# Fitting a minibinder to a Bursaphelenchus glutathione transferase

A phenylalanine on a loop of our target, a glutathione transferase from Bursaphelenchus, nestles against the second and third helices of a 68-residue minibinder. Every structure here is modelled, so read each effect on binding as a prediction rather than a measurement.

Target: MPEYELLYFAAPGRAETIRLMLHYAGIPFKDTRVDFKEWSELKKNKERVPYEVLPVLFVDGVPLAESHAIYRYVAEITGLDGGPDPLERAFISQAHELCRGFADAAFPYIYVMMGFWDDDKDKSYNEVLLPNVEKHFPKILAQLKPSGYFGKAGPTFVDFYWAEIIGQYRQFCPELMAKYPQFEKLRERINSLPQIQEYLKNRPETKTWMRSEKSPSV

Starting binder: ALEEIRAMIEVLEEIGEDQAAAFVRRILRRIENGADGDDDEQIEQIIGRLAWVVARLVDDYAYRKRQQ

Structure prediction before any mutation:
């Protein structure tokens, strides 16, 4: 089995899905968490960061960049790609692209809600978040199988990916997310997987857990 | 711990996110002045929250740069 190292910032971000998948499959890896003071020099190191972007997964020291490419590779080696049928794997890839369409379009709402962008929060909700939820969520919901996963028999990489996304948005727009209880159930199902419980208990941010800036009663 | 927040400010300025950098700088000033009485664990929670968004902004900048 190859030696794996995952290189990312000291944050969940785009790497958490990868960390969860590797832990789920019991695949050992070096979880290298870089702080931002190291980033300015690290991004210049083409041996470690070939495209000035994180995450990077090293496979026997060979760098693989691009989070969505890494998701697909890790899904293959962990058995989270939808199984042996090529058409079913293609449907899982379709579900991934539908989820990605929402995530890429709607994330500016998070920047505004966190204060990083100085736009009106209600405007961002009504013009960014709500239209993208209404556009994308019914299509994503239609990809769920009777199992409650995107996969026929169990979780796939898209289930881990989407659970992470829903976990982010539920902090800022809980009433809107409550209109899609199937996604909250998916998130709960993923977070209850016995294979990842030791990681979830011990992961570095458990002592620095991010607090929601919105009241739960919203 | 505060060195991590300062590093985030520098990274945000490097990628042209000047409003975001100003926001993080205001947070740093509040912590340095003791305005909210934060203990070490609360400061680490603030760092984690900031790092989460800053990491995404860095990734978005890299993506936009590759698209021309």

Mutations are always in the binder, and the residues they contact belong to the target.

## The Phe116 loop and the Arg14 region

Our first design puts glutamine in place of Leu12, which grazes target Phe116, and tyrosine in place of Glu17, a loop residue hydrogen-bonded to Trp117. True or false: it binds less tightly than the start? True, predicted binding is far weaker. The complex is too uncertain to show why.

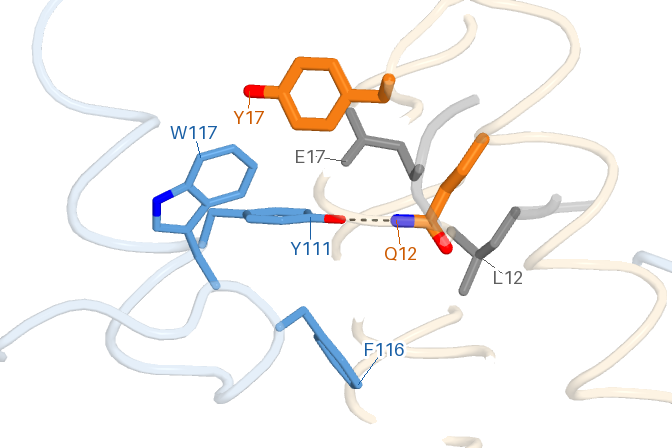
Gln12 and Tyr17 near target Phe116 and Trp117, with old side chains gray, new ones orange and target residues blue. Only one of the repeated predictions is pictured each time, with dashes for its possible hydrogen bonds; the description keeps to bonds found in a majority of the models.

Take methionine in place of Ala1, which has no steady contact, and phenylalanine in place of Arg56, which meets Arg14, Phe107 and Tyr111 from helix 3. Is binding tighter? No, it is predicted to be much weaker. Phe56 touches Gly13 and Phe107 but loses Tyr111, which may outweigh relief from charge repulsion with Arg14.

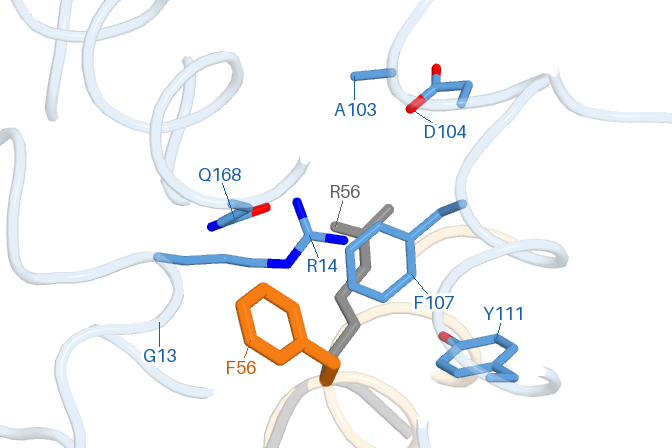
Phenylalanine in place of Arg56, near target Arg14, Phe107 and Tyr111.

Now try tryptophan in place of Met8, which rests on Phe36 from helix 1, and isoleucine in place of Ala20 in helix 2, whose backbone hydrogen-bonds to that of Phe116. Gain or loss, would you say? Seemingly a large loss in predicted binding, with no dependable placement. Either position may lack room.

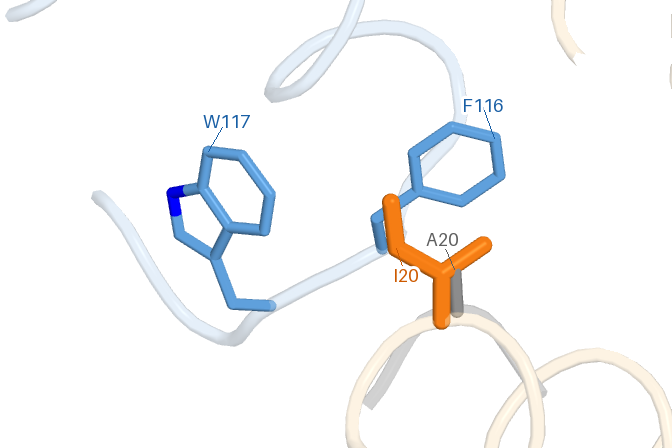
Isoleucine in place of Ala20, near target Phe116 and Trp117.

Is valine in place of Ala20 worth pursuing, alongside glutamine in place of Arg49, which touches Met114? No, modelled binding is far worse and the arrangement uncertain. A branched side chain may crowd the backbone contact with Phe116, though either mutation could be responsible.

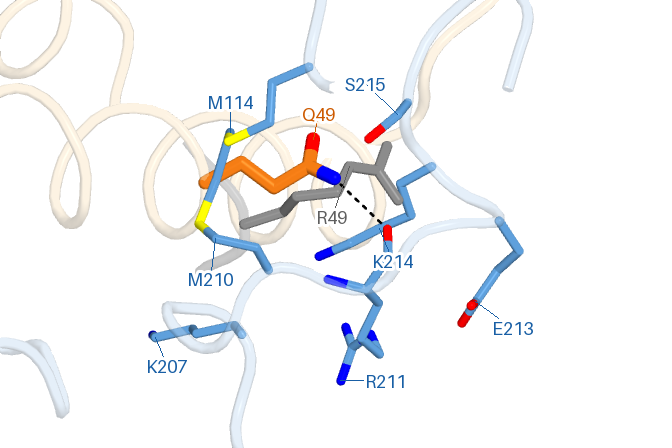
Glutamine in place of Arg49, near target Met114.

Binder Asp60 forms a salt bridge with Arg14 and a hydrogen bond with Tyr111. What happens with phenylalanine in place of Asp60, plus leucine in place of Met8 against Phe36? Predicted affinity falls sharply, and no clear complex emerges. Phenylalanine cannot supply those polar bonds, a plausible cost.

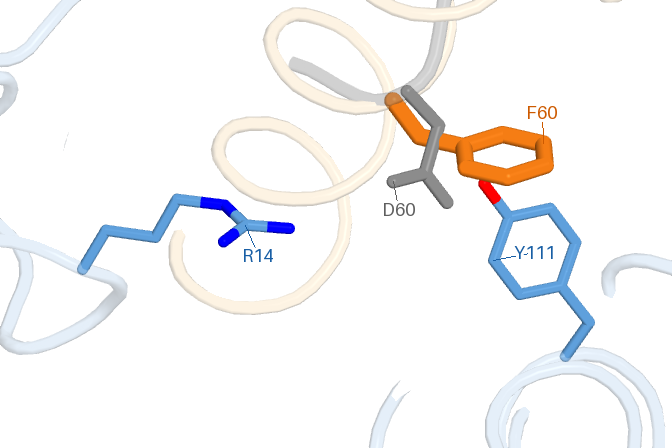
Phenylalanine in place of Asp60, near target Arg14 and Tyr111.

## Along helices 1 and 3

Consider leucine in place of Met8 with methionine in place of Val11, where the old residues together cover Phe36 and Trp39. True or false: binding weakens? True, and greatly, in a prediction that leaves the binder's position unresolved. This aromatic patch may be sensitive to shape.

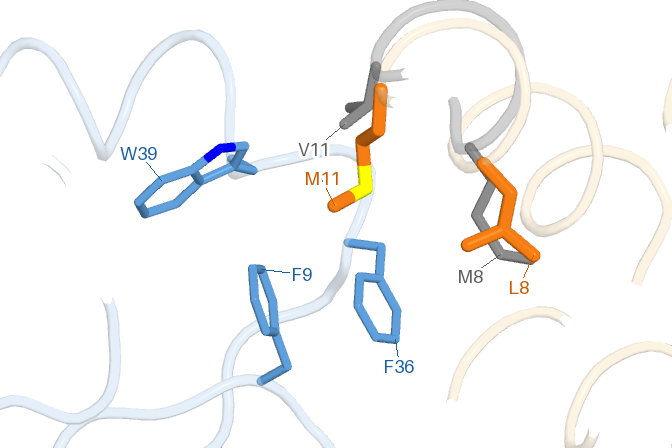
Leu8 and Met11 near target Phe9, Phe36 and Trp39.

Next comes methionine in place of Gly48, which has no steady contact, and glutamine in place of Arg56, beside Arg14. Does this bind more tightly? Yes, predicted binding improves, making this the best design so far and our new base. Gln56 keeps Phe107 and Tyr111, Met48 brushes Glu205, and binder Glu4 gains a hydrogen bond to Phe36's backbone. Unlike phenylalanine, glutamine removes the repulsion while keeping Tyr111, which may explain the gain; methionine may also steady the helix.

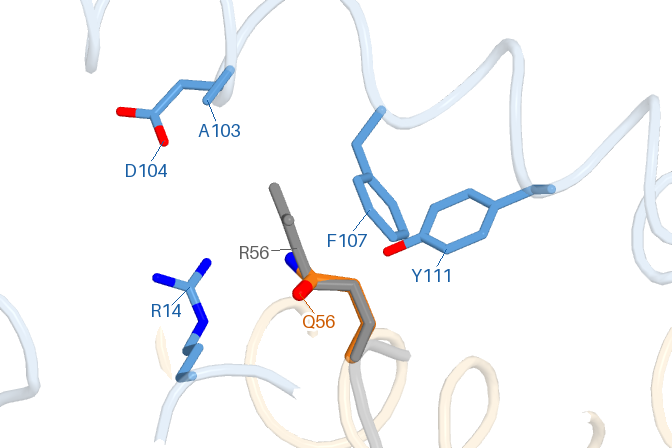
Glutamine in place of Arg56, near target Arg14, Phe107 and Tyr111.

Add methionine in place of Gln42, which skims Lys214, and methionine in place of Ala62, which touches Val53. Would you call that a gain or a loss? A loss, the prediction suggests. Met42 has no steady partner, while Met62 reaches Trp39 and Glu52 as well as Val53. The added contacts don't explain the decline.

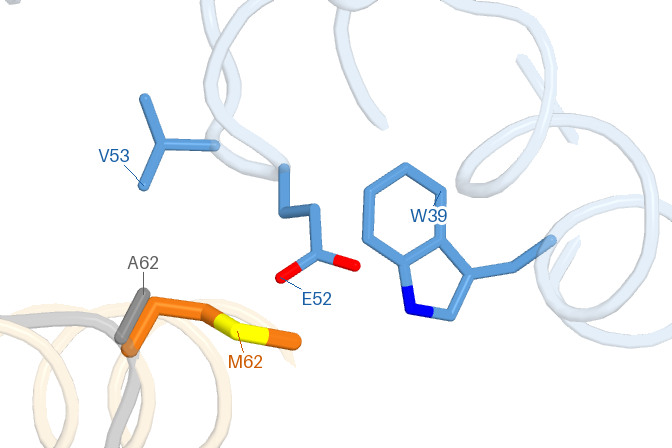
Methionine in place of Ala62, near target Trp39, Glu52 and Val53.

## Helix 2 and its neighbours

Binder Phe23 lies across Met114, Gly115, Phe116 and Val218. Is alanine in place of Phe23 worth pursuing, with tyrosine in place of Met48 beside Glu205? Not for binding, which is predicted to stay about level, so neither is kept. Tyr48 settles against Glu205 and Thr206, perhaps offsetting Ala23's loss of Met114 and Val218.

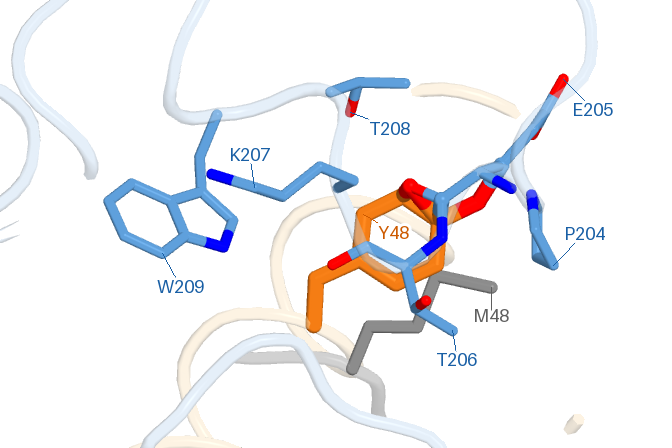
Tyrosine in place of Met48, near target Glu205 and Thr206.

Binder Gln19 only brushes the Phe116 loop, as binder Arg30 does Val218. What happens with leucine in place of Gln19 and threonine in place of Arg30? Computed affinity drops steeply, with no reliable arrangement. Such light contacts offer little explanation.

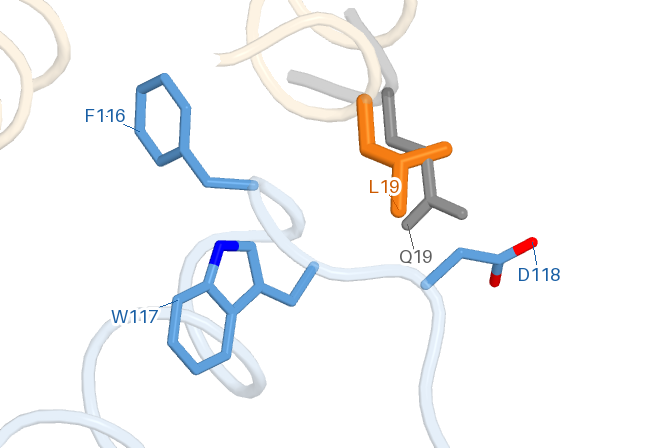
Leucine in place of Gln19, near target Phe116, Trp117 and Asp118.

Try tryptophan in place of Glu4, which lies by Asp35 and hydrogen-bonds to the backbone of Phe36 and Lys37, with phenylalanine in place of Met8, against Phe36. True or false: this binds less tightly than the best design so far? True, far less in the prediction, and its placement is doubtful. The added rings may crowd Phe36.

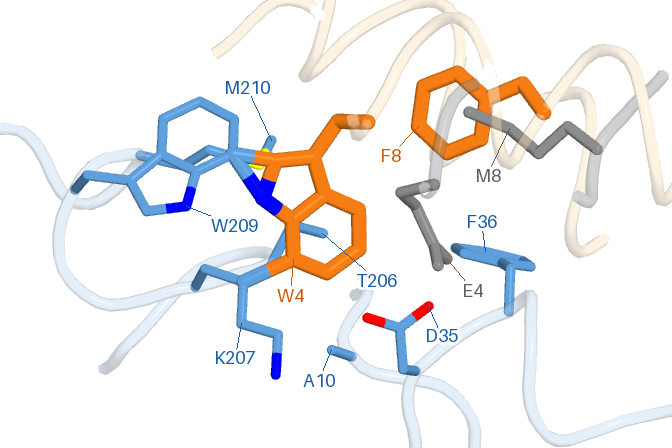
Trp4 and Phe8 near target Asp35 and Phe36.

Both old residues in the next design touch Phe116, the leucine only lightly. Does glycine in place of Leu12, with tryptophan in place of Phe23, tighten binding? No, expected binding is far weaker, without a settled complex. Glycine may loosen helix 1, or tryptophan may be too bulky.

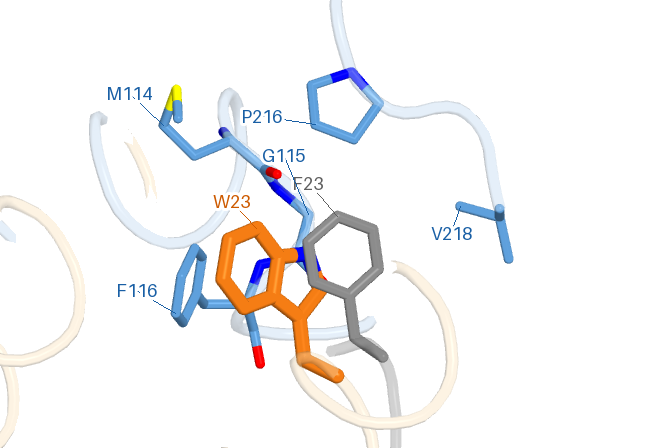
Tryptophan in place of Phe23, overlaid on the earlier design's pose near target Met114, Phe116 and Val218.

## Facing Phe36 and the surrounding surface

Take threonine in place of Val11, now resting on Trp39, and asparagine in place of Asp59, salt-bridged to Arg14. Gain or loss, in your view? Seemingly a large gain in predicted binding, and both mutations carry forward. Thr11 meets Phe36, Asn59 stays against Arg14 without the bridge, and binder Arg49 gains hydrogen bonds to Gln171 and Pro216's backbone. These size-preserving mutations may let the binder settle better, but neither can be credited alone.

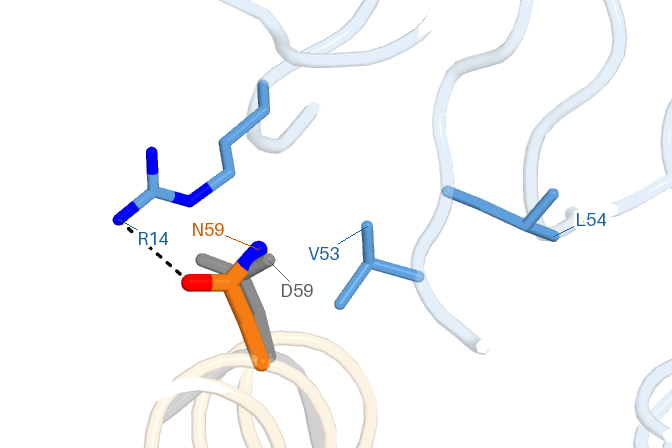
Asparagine in place of Asp59, near target Arg14, Val53 and Leu54.

Is glutamate in place of Ala35, a loop residue with no steady partner, worth pursuing with phenylalanine in place of Leu50, which touches Phe116? Not for binding; the prediction hardly moves, and neither is kept. Phe50 adds Met114, but binder contacts with Val218 slip away, possibly cancelling the benefit.

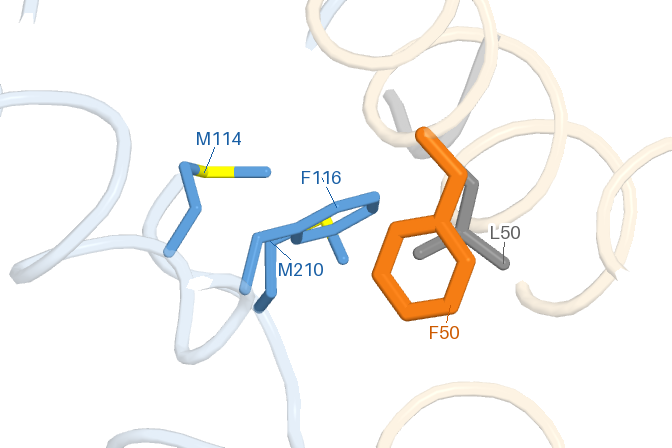
Phenylalanine in place of Leu50, near target Met114 and Phe116.

What happens with alanine in place of Glu4, the backbone partner of Phe36 and Lys37, and lysine in place of Ala55, which sits against Phe9? Predicted affinity plunges, leaving no trustworthy complex. A long, charged side chain may fit poorly against Phe9.

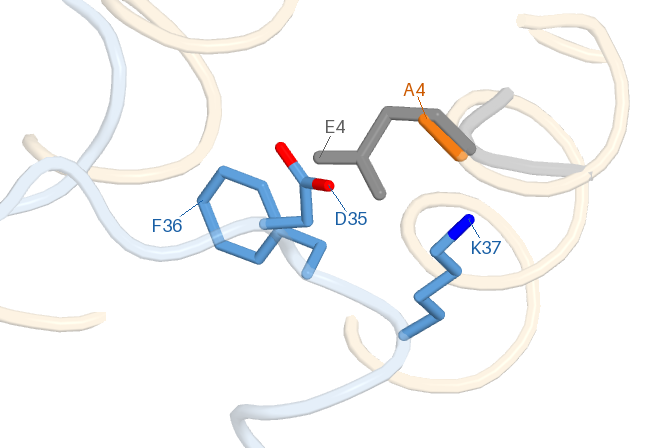
Alanine in place of Glu4, overlaid on the earlier design's pose near target Asp35, Phe36 and Lys37.

Consider valine in place of that same Glu4, with aspartate in place of Tyr63, which hydrogen-bonds to Glu66. True or false: binding weakens? False; predicted binding is roughly equal, and neither mutation is kept. Val4 touches Asp35 and Lys37, while Asp63 brings a like charge near Glu66. Glu4's hydrogen bonds thus look dispensable, casting suspicion on Lys55 in the previous design.

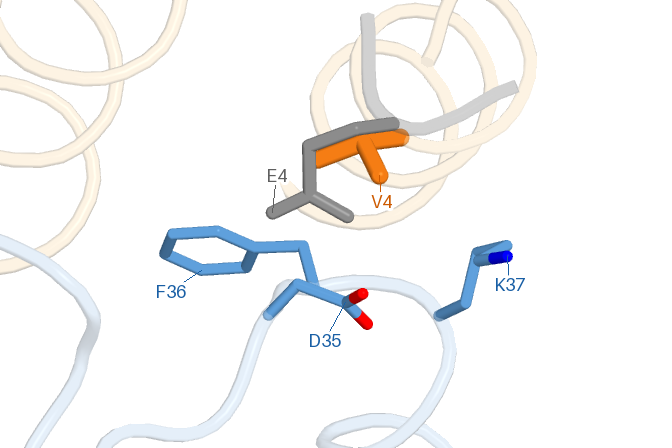
Valine in place of Glu4, near target Asp35, Phe36 and Lys37.

## The whole interface

The best design overall carries Thr11, Met48, Gln56 and Asn59, and is predicted to bind far better than the start.

Its sequence: ALEEIRAMIETLEEIGEDQAAAFVRRILRRIENGADGDDDEQIEQIIMRLAWVVAQLVNDYAYRKRQQ

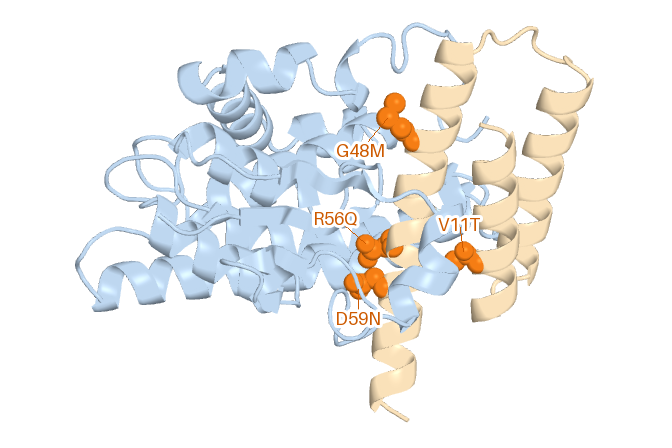
The final complex, with the target pale blue, the binder pale orange and side chains that differ from the start as orange spheres.

What does this target want? The predictions favor nonpolar cover for its aromatic residues: binder Ala20, Phe23, Val24, Leu50, Val53, Val54 and Leu57 around target Phe116, binder Met8 on target Phe36, and binder Trp52 against target Phe107 and Phe172. Near target Arg14 they favor neutral amides at binder positions 56 and 59, accompanied elsewhere by compact threonine at 11 and methionine at 48.

They disfavor replacing binder Met8 or Leu12, enlarging Ala20 or Ala55, and putting phenylalanine at 56 or 60. Because the mutations come in pairs, each preference for a single position remains an inference.